Designing a minibinder against SigR

The target is the ECF RNA polymerase sigma factor SigR from Eubacteriales, possibly one domain of the full protein. Sigma factors direct bacterial RNA polymerase to promoters.

Target sequence: MEEFMRCYEKIYPQMYRTALFYLQNRQEAEDAVQDAALAAYEKFYQLKEKDKFGPWIMRILANRCKKRMQTWFRREEDIEEISPEQERILSKETDFAMASAVKQVFGELEEEERFIVAFSVLGGYTGEEIADMLNMNHSTIRSKYRRALQKMKKKLEV

The site is mostly helical, mixing hydrophobic patches with charged side chains. The binder has 69 residues, with two helices joined by a loop.

Starting design: SEEAEEELEEAFEESEEAGAEIMILVVSDFDEDDDDFGPPDEVREEIAEMIEEPDEEFPAAYEKYLRSQ

The binder's first helix runs from target Tyr16 and Arg26, past Val102 and Leu122, to Lys153. Its loop lies along target Ile141 to Gln150, and its second helix meets target Tyr12 and Pro13. All structures and binding changes here are computational predictions, not measurements.

1. Phe12 to Tyr with Ser28 to Asn is expected to leave affinity about the same. Both sit in the binder's first helix. The tyrosine keeps the ring contact with target Tyr16 and adds a hydrogen bond to target Glu30, while the asparagine finds no lasting partner. The starting design remains the running best.

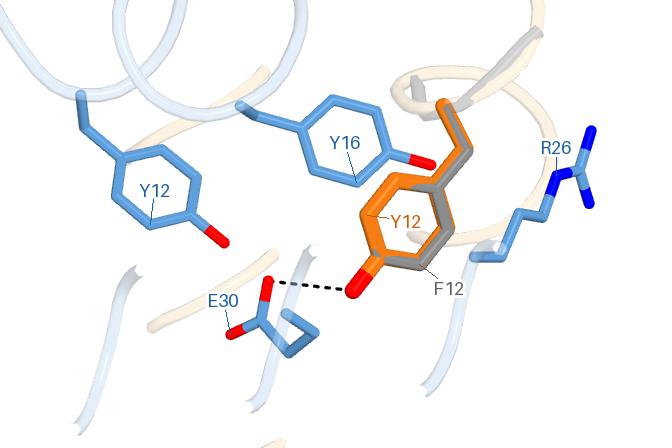
Phe12 to Tyr, with the old side chain gray, the new one orange, and target Tyr12, Tyr16, Arg26 and Glu30 blue. Only one of the repeated predictions is pictured each time, with dashes for its possible hydrogen bonds; the text follows the consensus of the predictions, so the two can differ.

2. Gly38 to Tyr in the loop and Ile47 to Tyr in the second helix give no appreciable change in expected affinity. The original residues only graze target Tyr145 and Val121, respectively, and neither new ring settles against the target. Two hydrophobic contacts elsewhere disappear, and the pair is dropped.

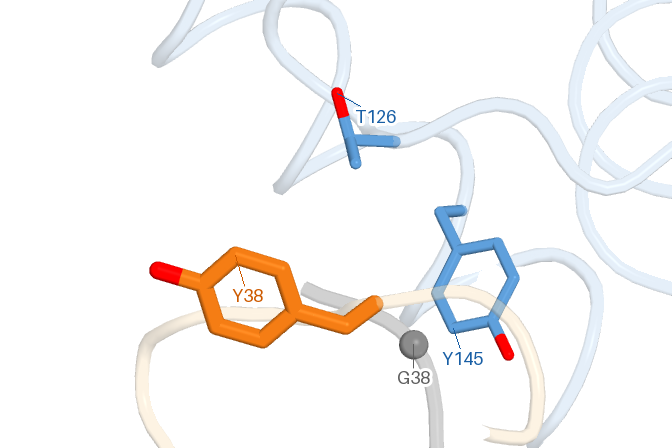
Gly38 to Tyr, shown with target Thr126 and Tyr145.

3. With Val27 to Ile and Phe30 to Tyr, the design is expected to bind about as well as before. The loop tyrosine adds a hydrogen bond to target Gln150, but the isoleucine, in the first helix, loses target Val158, and other contacts lapse too. Gains and losses may cancel; neither mutation is kept.

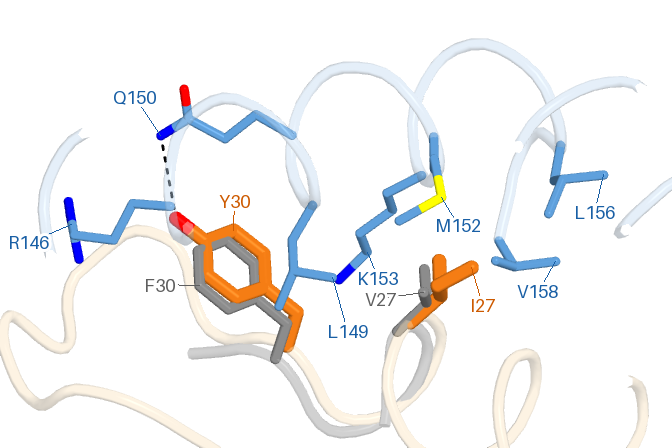
Val27 to Ile and Phe30 to Tyr, with target Arg146, Leu149, Gln150, Met152, Lys153 and Val158.

4. Asp55 to Gly and Tyr62 to Ile, both in the second helix, are expected to have little effect on affinity. Glycine gives up target Pro13, and isoleucine holds target Tyr12 but loses Glu30 and the hydrogen bond to Gln34. Those contacts appear dispensable here, and the running best stands.

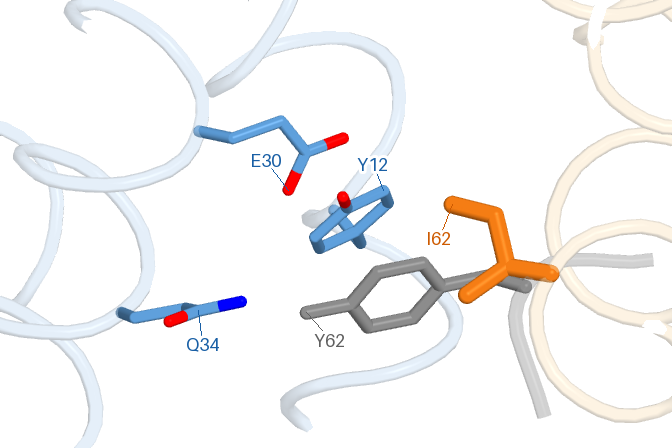
Tyr62 to Ile beside target Tyr12, Glu30 and Gln34.

5. Expected affinity holds steady for Asp35 to Leu, which is set aside. This loop residue hydrogen-bonds to target Arg142 through its backbone, which leucine can do as readily as aspartate.

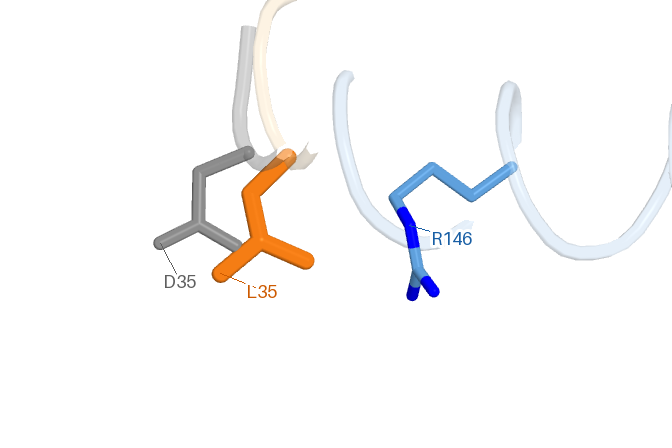
Asp35 to Leu, shown with target Arg146.

6. Gly19 to Leu, in the first helix, is expected to yield neither a stronger nor a weaker binder. Where glycine hardly reaches the surface, leucine rests against target Arg17, Leu20, Phe21 and Leu122. Neighbouring binder residues both gain and lose contacts, so the bulk may mostly redistribute packing. Glycine stays.

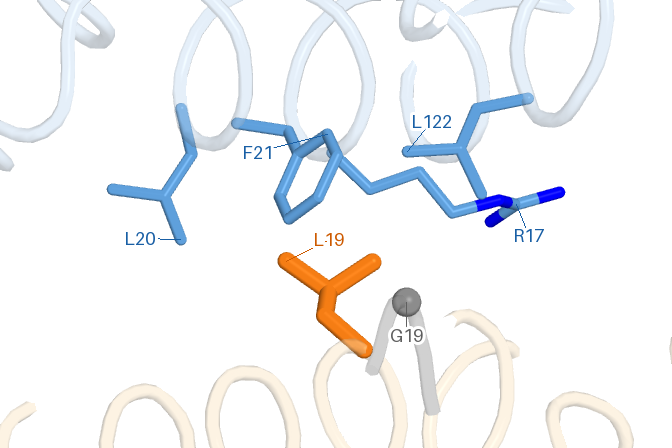
Gly19 to Leu among target Arg17, Leu20, Phe21 and Leu122.

7. Asp35 to Glu is expected to leave affinity essentially unchanged and is not adopted. The backbone bond to target Arg142 survives, again suggesting that this side chain matters little.

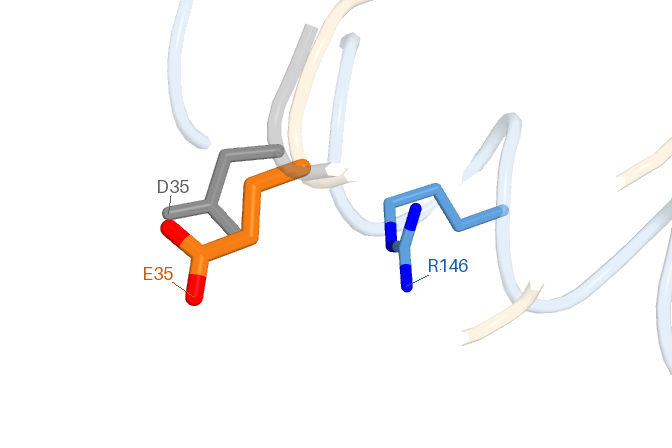
Asp35 to Glu, shown with target Arg146.

8. Phe37 to Val is expected to enhance affinity. The smaller loop residue retains target Gly127, Ile141, Arg142 and Tyr145 while releasing Ile116, Ser120 and Thr126. Next door, the backbone of binder Gly38 now hydrogen-bonds to target Tyr145, and binder Pro39 meets target Val121. Removing the ring probably lets the loop seat better, outweighing a few contacts lost along the helices. This becomes the running best.

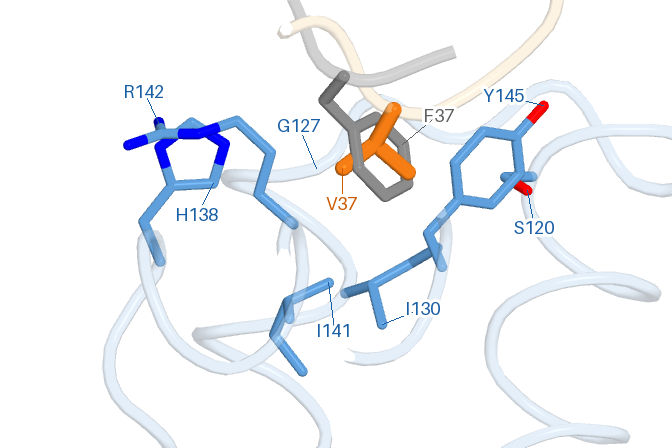
Phe37 to Val, with target Ser120, Gly127, Ile141, Arg142 and Tyr145.

9. For Asp55 to Ile, expected affinity matches that of the running best. Isoleucine keeps target Pro13 and reaches target Glu9 and Lys10, but sacrifices the salt bridge that the aspartate now makes with target Arg17. It looks like an even trade, and aspartate is retained.

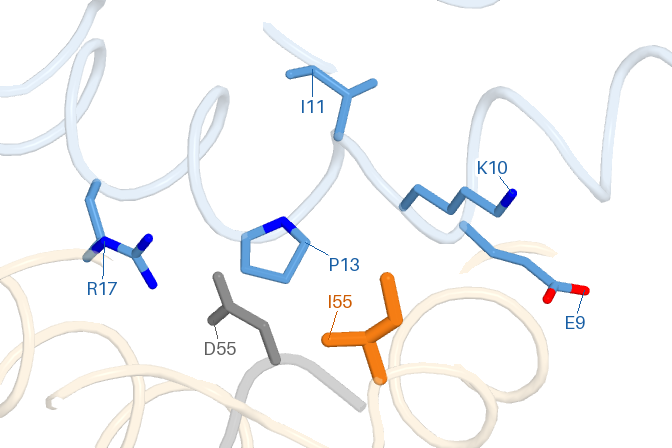
Asp55 to Ile near target Glu9, Lys10, Pro13 and Arg17.

10. The design carrying Ser15 to Phe is expected to be a stronger binder. From the first helix, serine only brushes target Pro13, Tyr16 and Arg17, whereas phenylalanine lies against all three. Their rings and the arginine's aliphatic stem offer nonpolar surface, and covering it plausibly outweighs the backbone hydrogen bonds lost at binder Phe30 and Asp35. The mutation is carried forward.

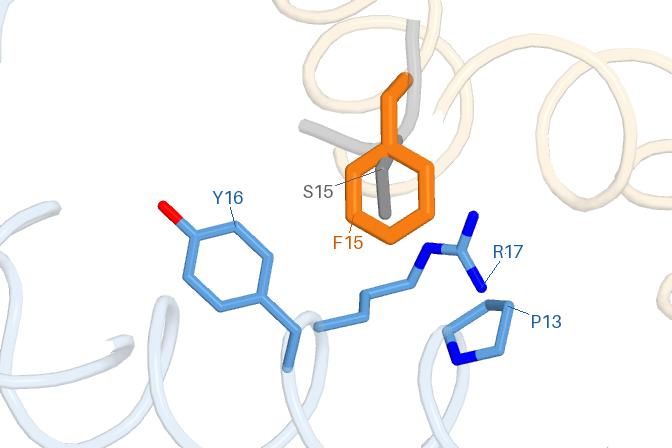
Ser15 to Phe beside target Pro13, Tyr16 and Arg17.

11. Pro59 to Lys is expected to enhance affinity and joins the running best. Lysine turns glancing contacts with target Tyr12 and Pro13 into proper packing, and binder Tyr62 also settles against that tyrosine. The long side chain may help, as may relieving the second helix of a proline.

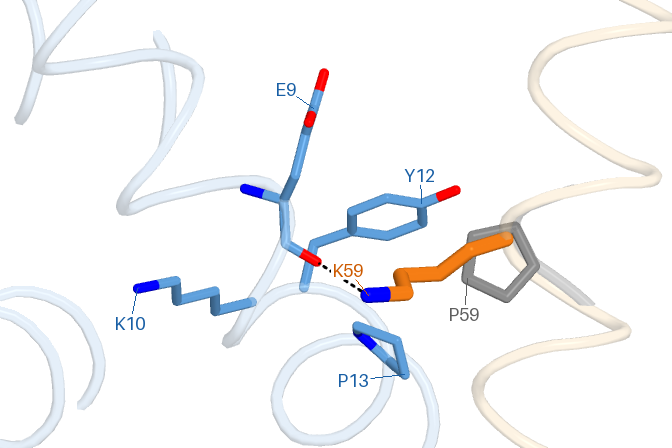
Pro59 to Lys, with target Glu9, Lys10, Tyr12 and Pro13.

12. Phe15 to Met is expected to give a comparable binder. Methionine covers the same target residues, Pro13, Tyr16 and Arg17, suggesting that this patch needs hydrophobic bulk more than aromaticity. Phenylalanine stays in place.

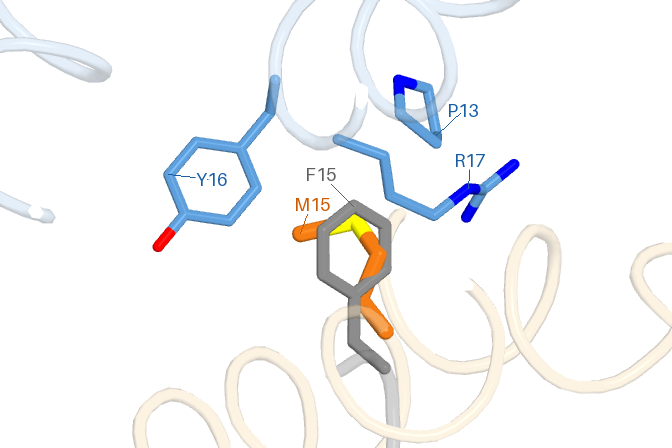
Phe15 to Met beside target Pro13, Tyr16 and Arg17.

13. Little change in affinity is expected from Phe30 to Ile. Both loop side chains touch target Leu149, with isoleucine exchanging target Arg146 for Gln150 and Lys153. The surface seems to accept either hydrophobic shape, and the running best is unchanged.

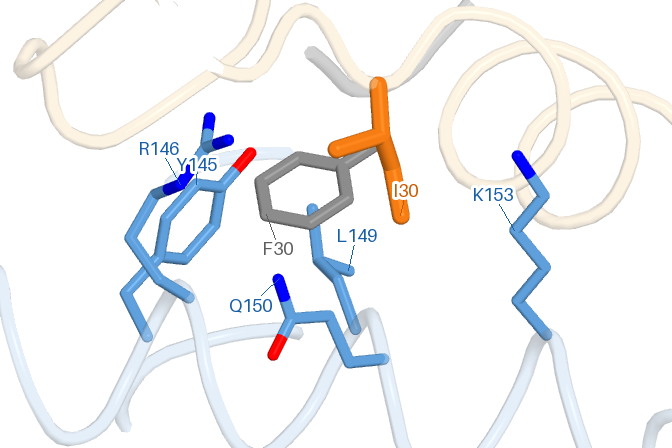
Phe30 to Ile, with target Arg146, Leu149, Gln150 and Lys153.

14. Together, Phe12 to Tyr and Gly19 to Asn are expected to make a stronger binder, and both are kept. The tyrosine hydrogen-bonds to target Glu30 and adds target Leu20 to its packing. The asparagine hydrogen-bonds to the backbone of target Arg17 and leans on target Phe21. Since the same tyrosine bond brings no net gain in round 1, the asparagine or the changed background may matter, but neither mutation is tested alone.

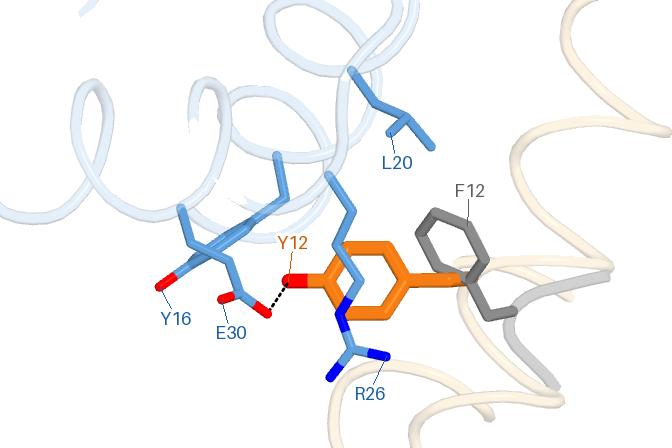
Phe12 to Tyr among target Tyr16, Leu20, Arg26 and Glu30.

15. Ile47 to Glu with Ile51 to Thr is expected to reduce affinity sharply. The glutamate forms a salt bridge with target Arg17, but threonine largely loses the packing that binder Ile51 had there. The whole binder shifts, breaking its Asn19 hydrogen bond and parting its Tyr12 from target Leu20. The isoleucines may help position the helices, though the blame cannot be assigned to either change. Both mutations are discarded.

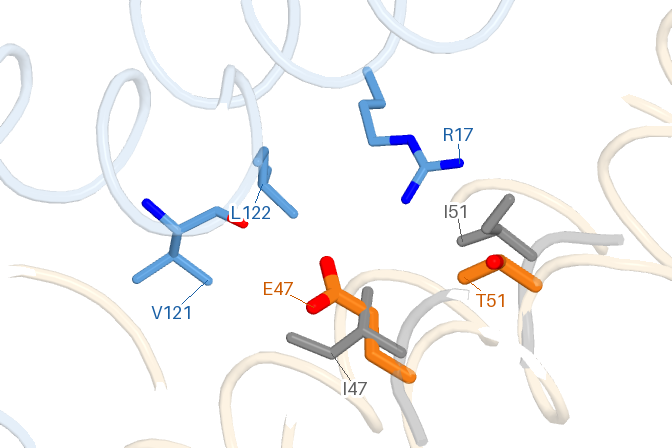
Ile47 to Glu and Ile51 to Thr, with target Arg17, Val121 and Leu122.

16. Glu16 to Arg and Ile47 to Leu leave expected affinity about where it is. In the first helix, arginine still touches target Leu20 but forfeits the salt bridge to target Lys103; leucine, like isoleucine, only skims target Val121. The contacts do not explain why the charge reversal is tolerated. Neither is carried forward.

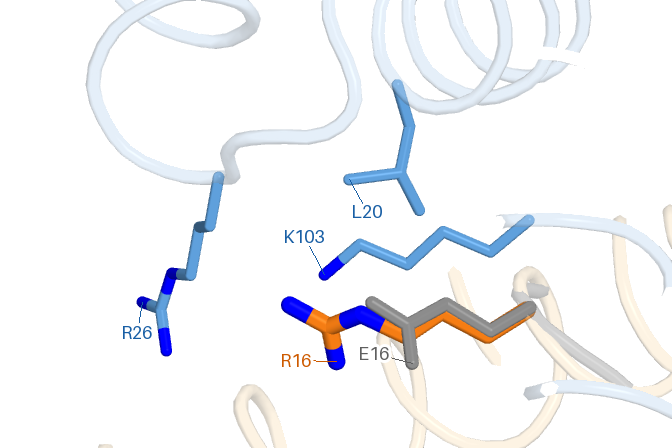
Glu16 to Arg near target Leu20, Arg26 and Lys103.

17. Asp35 to Ser is expected to be neutral for affinity. The aspartate now has only a fleeting contact with target Arg142, and serine is similarly loose against target Arg142 and Arg146. The running best stands.

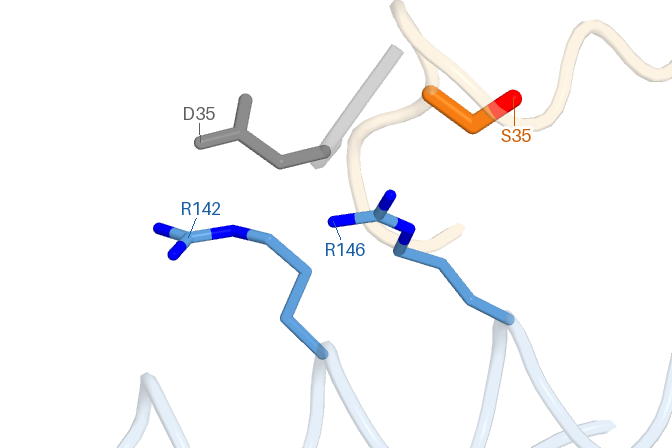
Asp35 to Ser, shown with target Arg142 and Arg146.

18. With Val37 to Phe and Lys59 to Ala, the design is expected to be a weaker binder. The ring touches more of the target, but binder Gly38 loses its bond to target Tyr145. Alanine replaces packing against target Tyr12 and Pro13 with a backbone hydrogen bond to that tyrosine, which loses its bond to binder Glu63. Rounds 8 and 11 suggest that either mutation could contribute, and both are rejected.

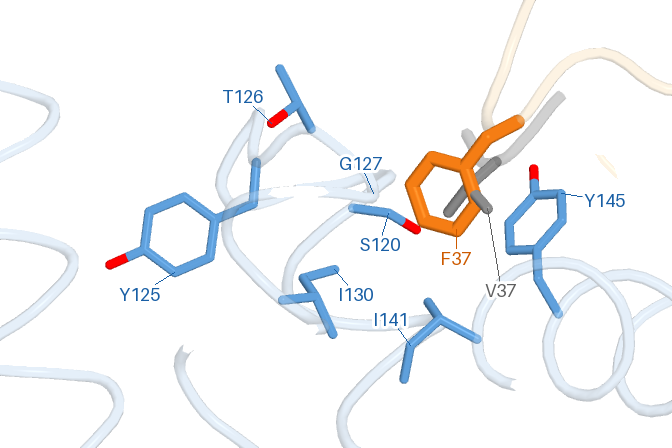
Val37 to Phe, with target Ser120, Thr126, Gly127, Ile130, Ile141 and Tyr145.

The overall best is the round 14 design, expected to be a far stronger binder than the start. It carries Phe12 to Tyr, Ser15 to Phe, Gly19 to Asn, Phe37 to Val and Pro59 to Lys.

Final design: SEEAEEELEEAYEEFEEANAEIMILVVSDFDEDDDDVGPPDEVREEIAEMIEEPDEEFKAAYEKYLRSQ

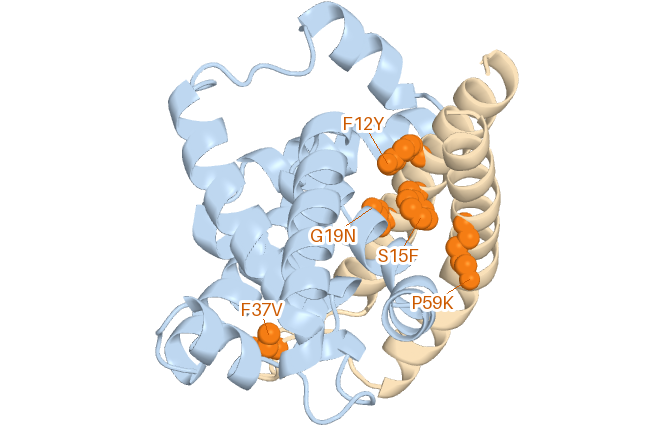
The final complex, with the target pale blue, the binder pale orange and side chains that differ from the start as orange spheres.

The predictions favor a binder that covers the target helix from Tyr12 to Phe21. That means a large hydrophobic residue, Phe or Met, at binder position 15, and Lys rather than Pro at 59. They also favor binder Tyr12 and Asn19 as a pair, combining packing with hydrogen bonds to target Glu30 and the Arg17 backbone. Binder Ala20, Ile22, Met23, Ile24, Val26 and Val27 form a hydrophobic face against target Val102, Val121, Leu122 and Met152, although most of that face goes untested. In the binder's loop, compact Val is preferred to Phe at 37, apparently allowing the neighbouring backbone to reach target Tyr145.

The main thing to avoid is making binder positions 47 and 51 polar together, which brings the largest predicted loss despite their modest target contacts. Substitutions at binder position 35 offer little, and extra contacts alone, as with Leu at 19 or Ile at 55, need not raise predicted affinity.